The target is a bacterial HNH domain-containing protein: MSENSGLAIPKPQWKKKRKRHKQSILNTARGTCFLCARLHNDLREKYTEEHHIIFGSGQRDISEAEGLKVDLCLDHHRAGPEAVHNNQEMRELLCRIVQEEYEKSHTREEWMDISRKNYLE

The starting antibody Fv, numbered sequentially along each chain, is: VH: EVQLVQSGAEVKKPGASVKVSCKASGYTFKFYNIHWVRQAPGQGLEWIGYIYLGSGKTTYRRKFQGRVTMTADTSTSTVYMELSSLRSEDTAVYYCARSNLALYPGVYQYWGQGTLVTVSS VL: DVQVTQSPSSLSASVGDRVTITCRSSQSYPERLANLLLSWYLHKPGKAPQLLIYEASSRASGVPDRFSGSGSGTDFTLTISSLQPEDFATYYCQQLSIGSVTFGQGTKVEIK

A model of the two together, with the target as the first chain:
Amino acid sequence: MSENSGLAIPKPQWKKKRKRHKQSILNTARGTCFLCARLHNDLREKYTEEHHIIFGSGQRDISEAEGLKVDLCLDHHRAGPEAVHNNQEMRELLCRIVQEEYEKSHTREEWMDISRKNYLE
Amino acid sequence: EVQLVQSGAEVKKPGASVKVSCKASGYTFKFYNIHWVRQAPGQGLEWIGYIYLGSGKTTYRRKFQGRVTMTADTSTSTVYMELSSLRSEDTAVYYCARSNLALYPGVYQYWGQGTLVTVSS
Amino acid sequence: DVQVTQSPSSLSASVGDRVTITCRSSQSYPERLANLLLSWYLHKPGKAPQLLIYEASSRASGVPDRFSGSGSGTDFTLTISSLQPEDFATYYCQQLSIGSVTFGQGTKVEIK
């Protein structure tokens, strides 16, 4: 593919495309933890980190491109008993939730193409 | 296919307790909240509280604190609400209710059929 | 804590009328979050309540398109564009908040 444009003039750095990060297809208010809100009705503002729901080599870009992401507090992202990093059931729960939302405007086949697993059965 | 089936009507004397059951059928994830809502004759809907099935944690409206206890039996997919020290103003239809996990937990897509509790001397 | 006030408390209307019910919450959330937390229900005697609208404006499955929700922040509206015989009922708005659920006092829609 364009391997040899060798000593061609590099693309200007200041014209670098500003990619807008796609908003999550799951509605959340800024500063709330998705799982605190959906499991515990806890709507308090907290420090949150973005979690890309579909895991795997190369899957982060797909999650970003399709908005398959949520904001999670530290207890639900990395540290607590319901943290997605420590809890397979919680990871699968998020996958079911986001698949259901995705399929409101996409087919099951499209979901399988990007995720390779059906969580809704 | 999701159904919430409640126990039958009850007649109680003032000062007694009542325990209403709500059995979920279909598929029940342990991460659901089951809420209880009542309606007294001629009155509006009144939220009582909920139980989170993932941990058994409960939250009760302050008005009912100390008189209500919610429990769950995951082996039978049944939630119980017990209201003690009954008064005539506790005469109401009591509903259990549940959301879909794609919705916030207090958005009640599924409702039990209601249980009439009558408190009279 | 949170107060949710509906207006009017009751109204009389004829089949075919446009009906508007308002809901005002005392809780001030950022607009996007406030909209996520507001729902409308229909309730007829002898039946369980029925979800009509969630997230302020999204119609629940099986709900006819004559029902619509609008508004944002603290002020929300349920509209029935052409009232049908089966629409005579009591309507409730509901707002979620931290650790609690609040219903409005209800609006009874009666046949004129």

All structures and outcomes here are computed rather than measured, so read every effect on binding as a prediction.

Q: What happens when H:A102Y and H:Y104D are made together? (H: and L: mark the antibody's heavy and light chains; target residues have no prefix.) In CDR-H3, H:Ala102 only grazes Arg38, Ile97 and Glu100, while H:Tyr104 rests against Ala37, Arg38 and Leu43.

A: The mutant ranks lower, so the starting design remains the template, the best design so far. No reliable pose emerges, and neither mutation can be blamed alone.

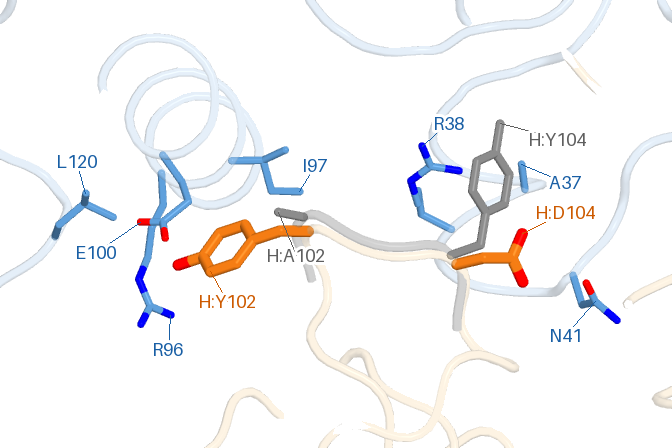
H:A102Y and H:Y104D, with old side chains gray, new ones orange, and target residues including Ala37, Arg38, Ile97 and Glu100 blue. Each close-up shows one of several predicted models, with close polar atoms joined by dashes; only those that persist from model to model count as bonds in the text.

Q: How does H:N33L fare? H:Asn33, in CDR-H1, hydrogen-bonds to the backbone of Leu39.

A: Predicted binding is greatly improved, and this mutant becomes the template. The leucine only brushes Arg38, but other contacts shift. H:Tyr50 gains a hydrogen bond to the Asn41 backbone, H:Lys57 gains one to His40, and H:Phe31 trades Glu89 and Met90 for Arg96. A nonpolar residue here may let the surrounding loops settle more favorably.

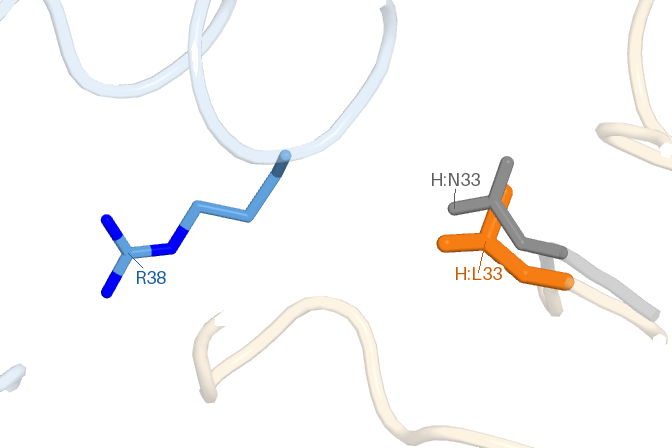
H:N33L beside Arg38, with the old binder overlaid on the new pose.

Q: What about H:Y52W with H:Y104G? H:Tyr52, in CDR-H2, leans on Leu39. H:Tyr104 contacts Ala37, Arg38 and Leu43, and in this template also hydrogen-bonds to Arg38.

A: The pair ranks worse and is dropped. Tryptophan reaches both Leu39 and His40, while glycine hardly meets Arg38. Losing the ring at H:104 plausibly outweighs any added packing, though the two effects are not separated.

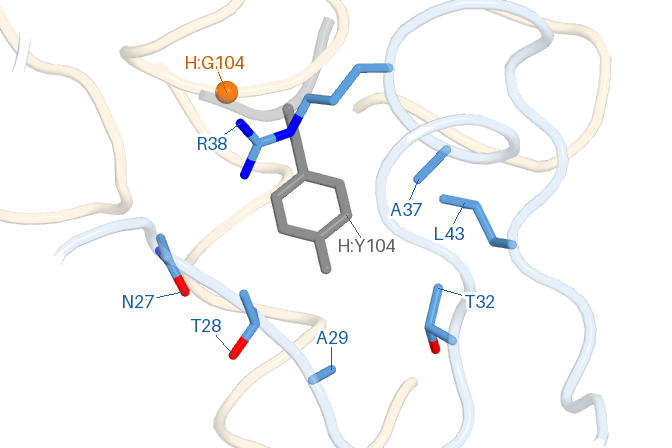
H:Y104G among target residues including Ala37, Arg38 and Leu43.

Q: What does H:Y104R do, replacing the ring against Ala37, Arg38 and Leu43 with a positive side chain?

A: It ranks far below the template. The arginine sits close to Arg38, and three hydrogen bonds to Asn41 disappear elsewhere. Charge repulsion probably compounds the loss of aromatic packing.

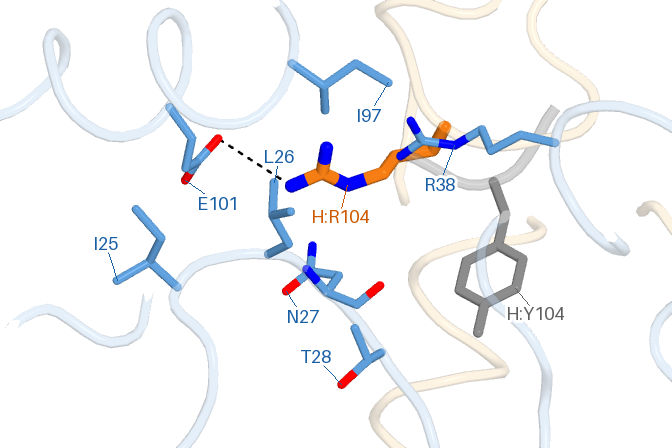
H:Y104R with target residues including Asn27, Arg38 and Glu101.

Q: How does H:Y104D combine with L:L33R? The first replaces the same tyrosine beside Arg38, and the second a CDR-L1 leucine lying against Ala29.

A: The combination is predicted to be very harmful. Aspartate forms a salt bridge with Arg38 and L:Arg33 hydrogen-bonds to Thr32, but both positions lose their packing. Charged groups are costly to pull from water, so these bonds may not repay the loss. Either mutation could contribute.

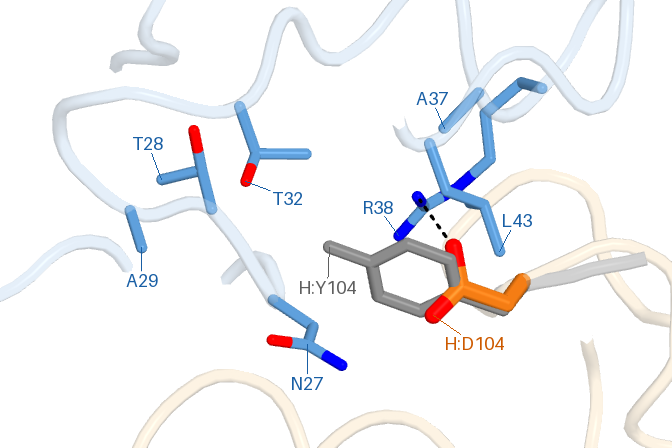
H:Y104D with target residues including Ala37, Arg38 and Leu43.

Q: What is the effect of H:P105W? This CDR-H3 proline sits against Ala37 and Arg38.

A: Predicted binding is sharply reduced. Tryptophan keeps both contacts and adds Asn41 and Leu43, while H:Tyr50 and H:Lys57 lose hydrogen bonds to Asn41 and His40, respectively. Its bulk may displace neighbors, or the loop may need proline's rigidity.

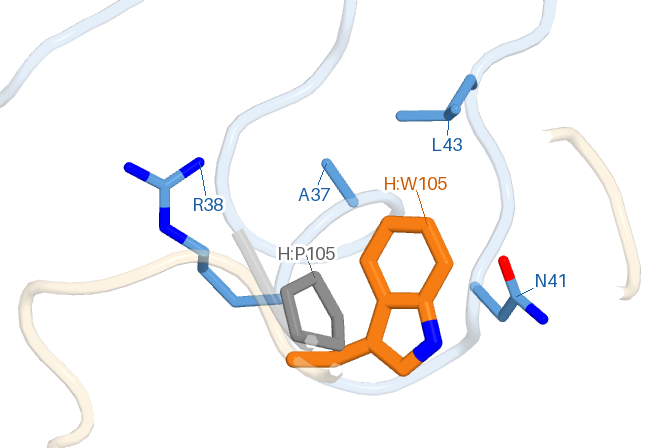
H:P105W with Ala37, Arg38, Asn41 and Leu43.

Q: Where does H:Y104Q land? It puts a neutral amide where tyrosine contacts Ala37, Arg38 and Leu43.

A: It ranks lower than the template. Glutamine preserves the hydrogen bond to Arg38 but not the packing. Together with the other mutants at this position, that suggests the tyrosine's broad ring matters more than its hydrogen bond.

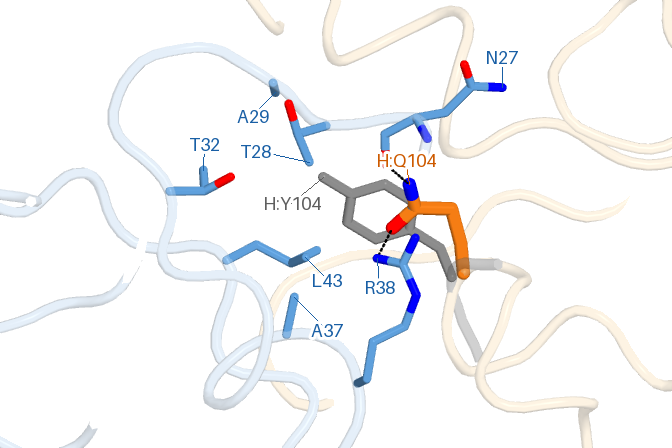
H:Y104Q near target residues including Ala37, Arg38 and Leu43.

Q: What comes of pairing H:F31Y with L:I98D? H:Phe31, in CDR-H1, contacts Leu93 and Arg96, and L:Ile98, in CDR-L3, lies against Leu43 and Arg44.

A: The mutant ranks higher, and both mutations enter the template. H:Tyr31 keeps the Arg96 contact. L:Asp98 hydrogen-bonds to the Leu43 backbone, although it lies near the similarly charged Asp42. That bond may outweigh the repulsion, but this comparison cannot assign credit.

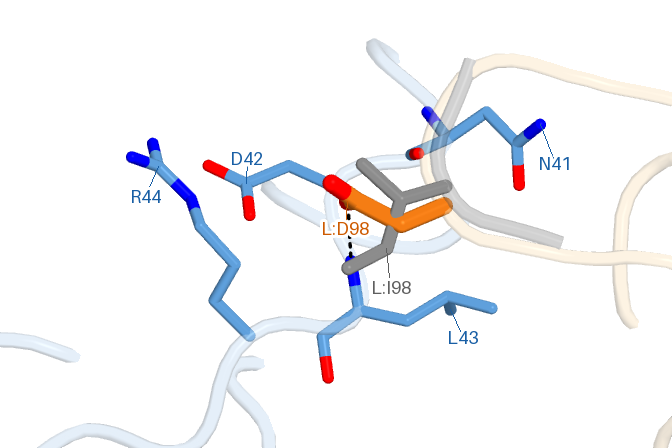
L:I98D with Asn41, Asp42, Leu43 and Arg44.

Q: What does H:L33D do? The template's leucine makes only light contact with Arg38 and Leu39.

A: This mutant ranks far worse. It yields no dependable pose, so contacts cannot explain the result. With leucine favored over both asparagine and aspartate, the position seems to prefer a nonpolar side chain.

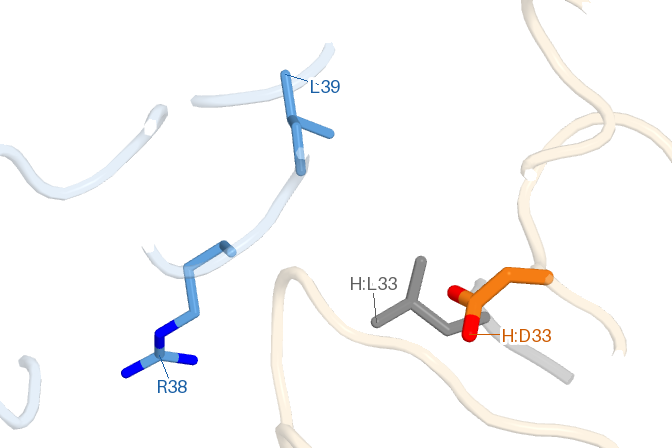
H:L33D beside Arg38 and Leu39.

Q: And H:S55D, at a CDR-H2 serine with no consistent target contact?

A: It is predicted to be helpful and joins the template. The aspartate has no consistent contact either. Elsewhere, H:Tyr31 leaves Arg96 to rest against Glu89 and Met90 and hydrogen-bond to Glu89, while H:Tyr50 loses bonds to the target backbone. The benefit appears indirect, and its cause is unclear.

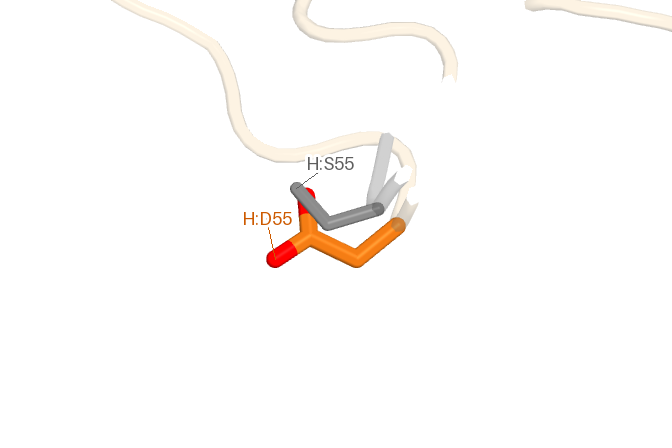
H:S55D, with the old binder overlaid on the new pose and no target residue near enough to draw.

Q: What happens when H:Y31F removes a hydroxyl? H:Tyr31 now touches Leu39, Glu89, Met90 and Leu93, with a hydrogen bond to Glu89.

A: Predicted binding is essentially unchanged, and the template keeps tyrosine. Phenylalanine loses the hydrogen bond and Leu39 but retains the other packing. The ring appears sufficient, which hints that L:I98D drove the earlier paired gain, although the template has since changed.

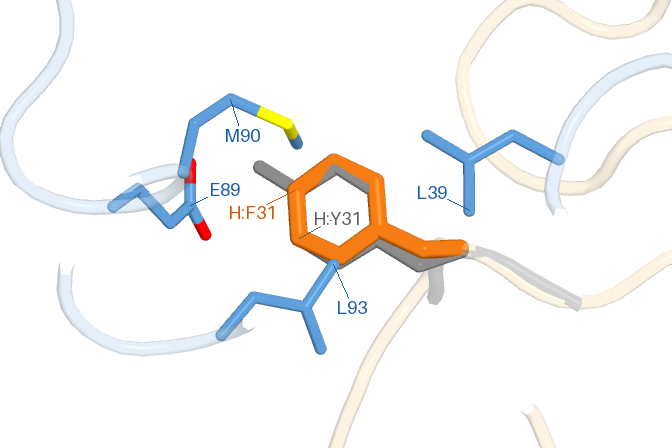
H:Y31F with Leu39, Glu89, Met90 and Leu93.

Q: How does L:E55N compare? L:Glu55, in CDR-L2, lies against Asn27 and hydrogen-bonds to it.

A: The mutant ranks about level with the template, which stays. The shorter asparagine scarcely reaches Asn27, suggesting that this contact contributes little.

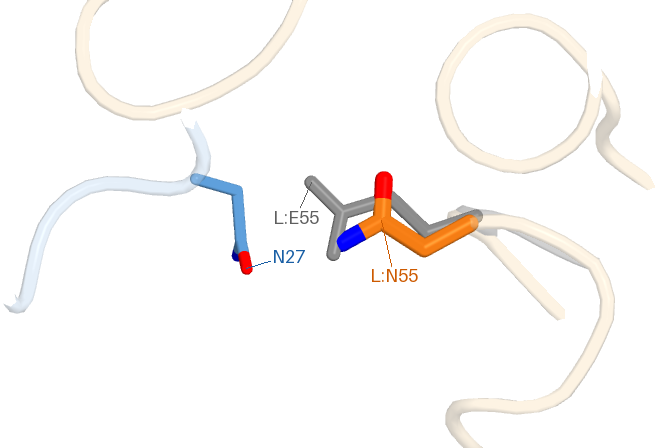
L:E55N beside Asn27.

Q: What about L:L37V, which shortens a CDR-L1 side chain resting on Leu43?

A: It is predicted to be harmless, but brings no gain and is not kept. Valine only skims Leu43, and L:Arg32 picks up contact with Ala29. Other residues around Leu43 may make the shorter side chain tolerable.

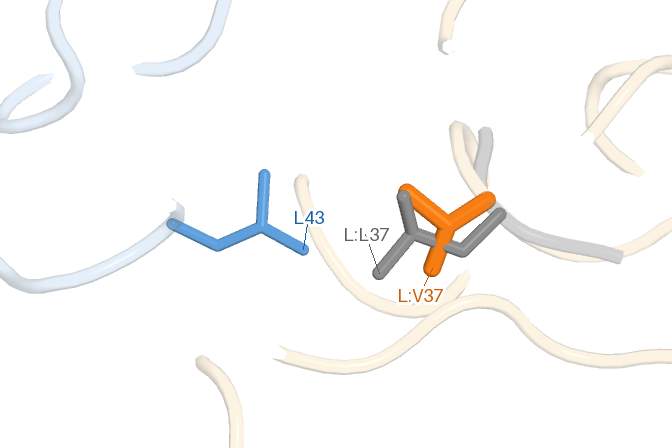
L:L37V beside Leu43.

Q: What follows from H:L101P? This CDR-H3 leucine nestles among Leu39, Leu93 and Ile97.

A: The ranking hardly moves, and leucine stays. Proline holds Leu39 and Ile97 but not Leu93, H:Tyr50 gains contacts with Leu39, and H:Tyr31 shifts from Glu89 and Met90 to Arg96. A smaller nonpolar residue apparently covers enough of this hydrophobic patch.

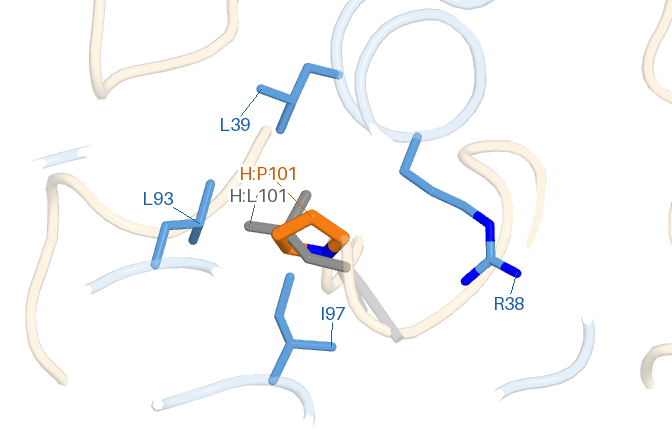
H:L101P with Arg38, Leu39, Leu93 and Ile97.

Q: How does H:L103W fare? H:Leu103, in CDR-H3, hydrogen-bonds to Arg38 through its own backbone.

A: It ranks far lower. The backbone bond survives, H:Tyr50 regains bonds to the target backbone, and H:Tyr31 shifts to Arg96. A similar H:Tyr31 shift is tolerated with H:L101P, so the contacts do not explain the drop. Tryptophan may be too bulky for this loop.

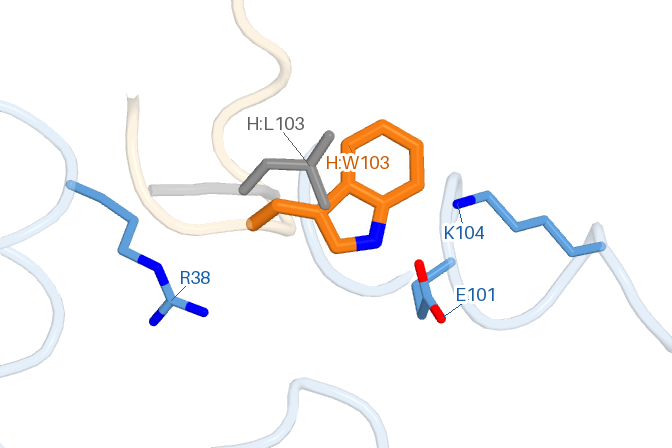
H:L103W with Arg38, Glu101 and Lys104.

The best design overall carries H:F31Y, H:N33L, H:S55D and L:I98D, and ranks far higher than the start: VH: EVQLVQSGAEVKKPGASVKVSCKASGYTFKYYLIHWVRQAPGQGLEWIGYIYLGDGKTTYRRKFQGRVTMTADTSTSTVYMELSSLRSEDTAVYYCARSNLALYPGVYQYWGQGTLVTVSS VL: DVQVTQSPSSLSASVGDRVTITCRSSQSYPERLANLLLSWYLHKPGKAPQLLIYEASSRASGVPDRFSGSGSGTDFTLTISSLQPEDFATYYCQQLSDGSVTFGQGTKVEIK

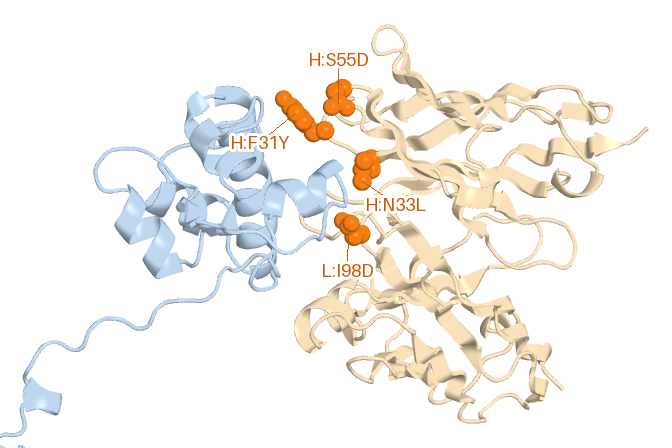
The final complex, with the target pale blue, the binder pale orange, and side chains that differ from the start as orange spheres.

The predictions favor a binder that surrounds the target's Ala37 to Leu43 stretch and reaches the helical surface bearing Glu89, Met90, Leu93 and Ile97. The clearest preferences are a nonpolar leucine at H:33, an aromatic tyrosine at H:104 and a compact proline at H:105. In the confidently modeled final interface, H:Leu33 lies against Leu39, His40 and Asn41, while H:Tyr104 covers Ala37, Arg38 and Leu43.

On the helical surface, either tyrosine or phenylalanine serves at H:31, and either leucine or proline at H:101. Aspartate is favored at H:55 and probably at L:98, where it bonds to the target backbone. L:55 and L:37 tolerate the shorter side chains tried.

The predictions argue against a negative charge at H:33, tryptophan at H:103 or H:105, and giving up the ring at H:104, especially for a positive charge beside Arg38.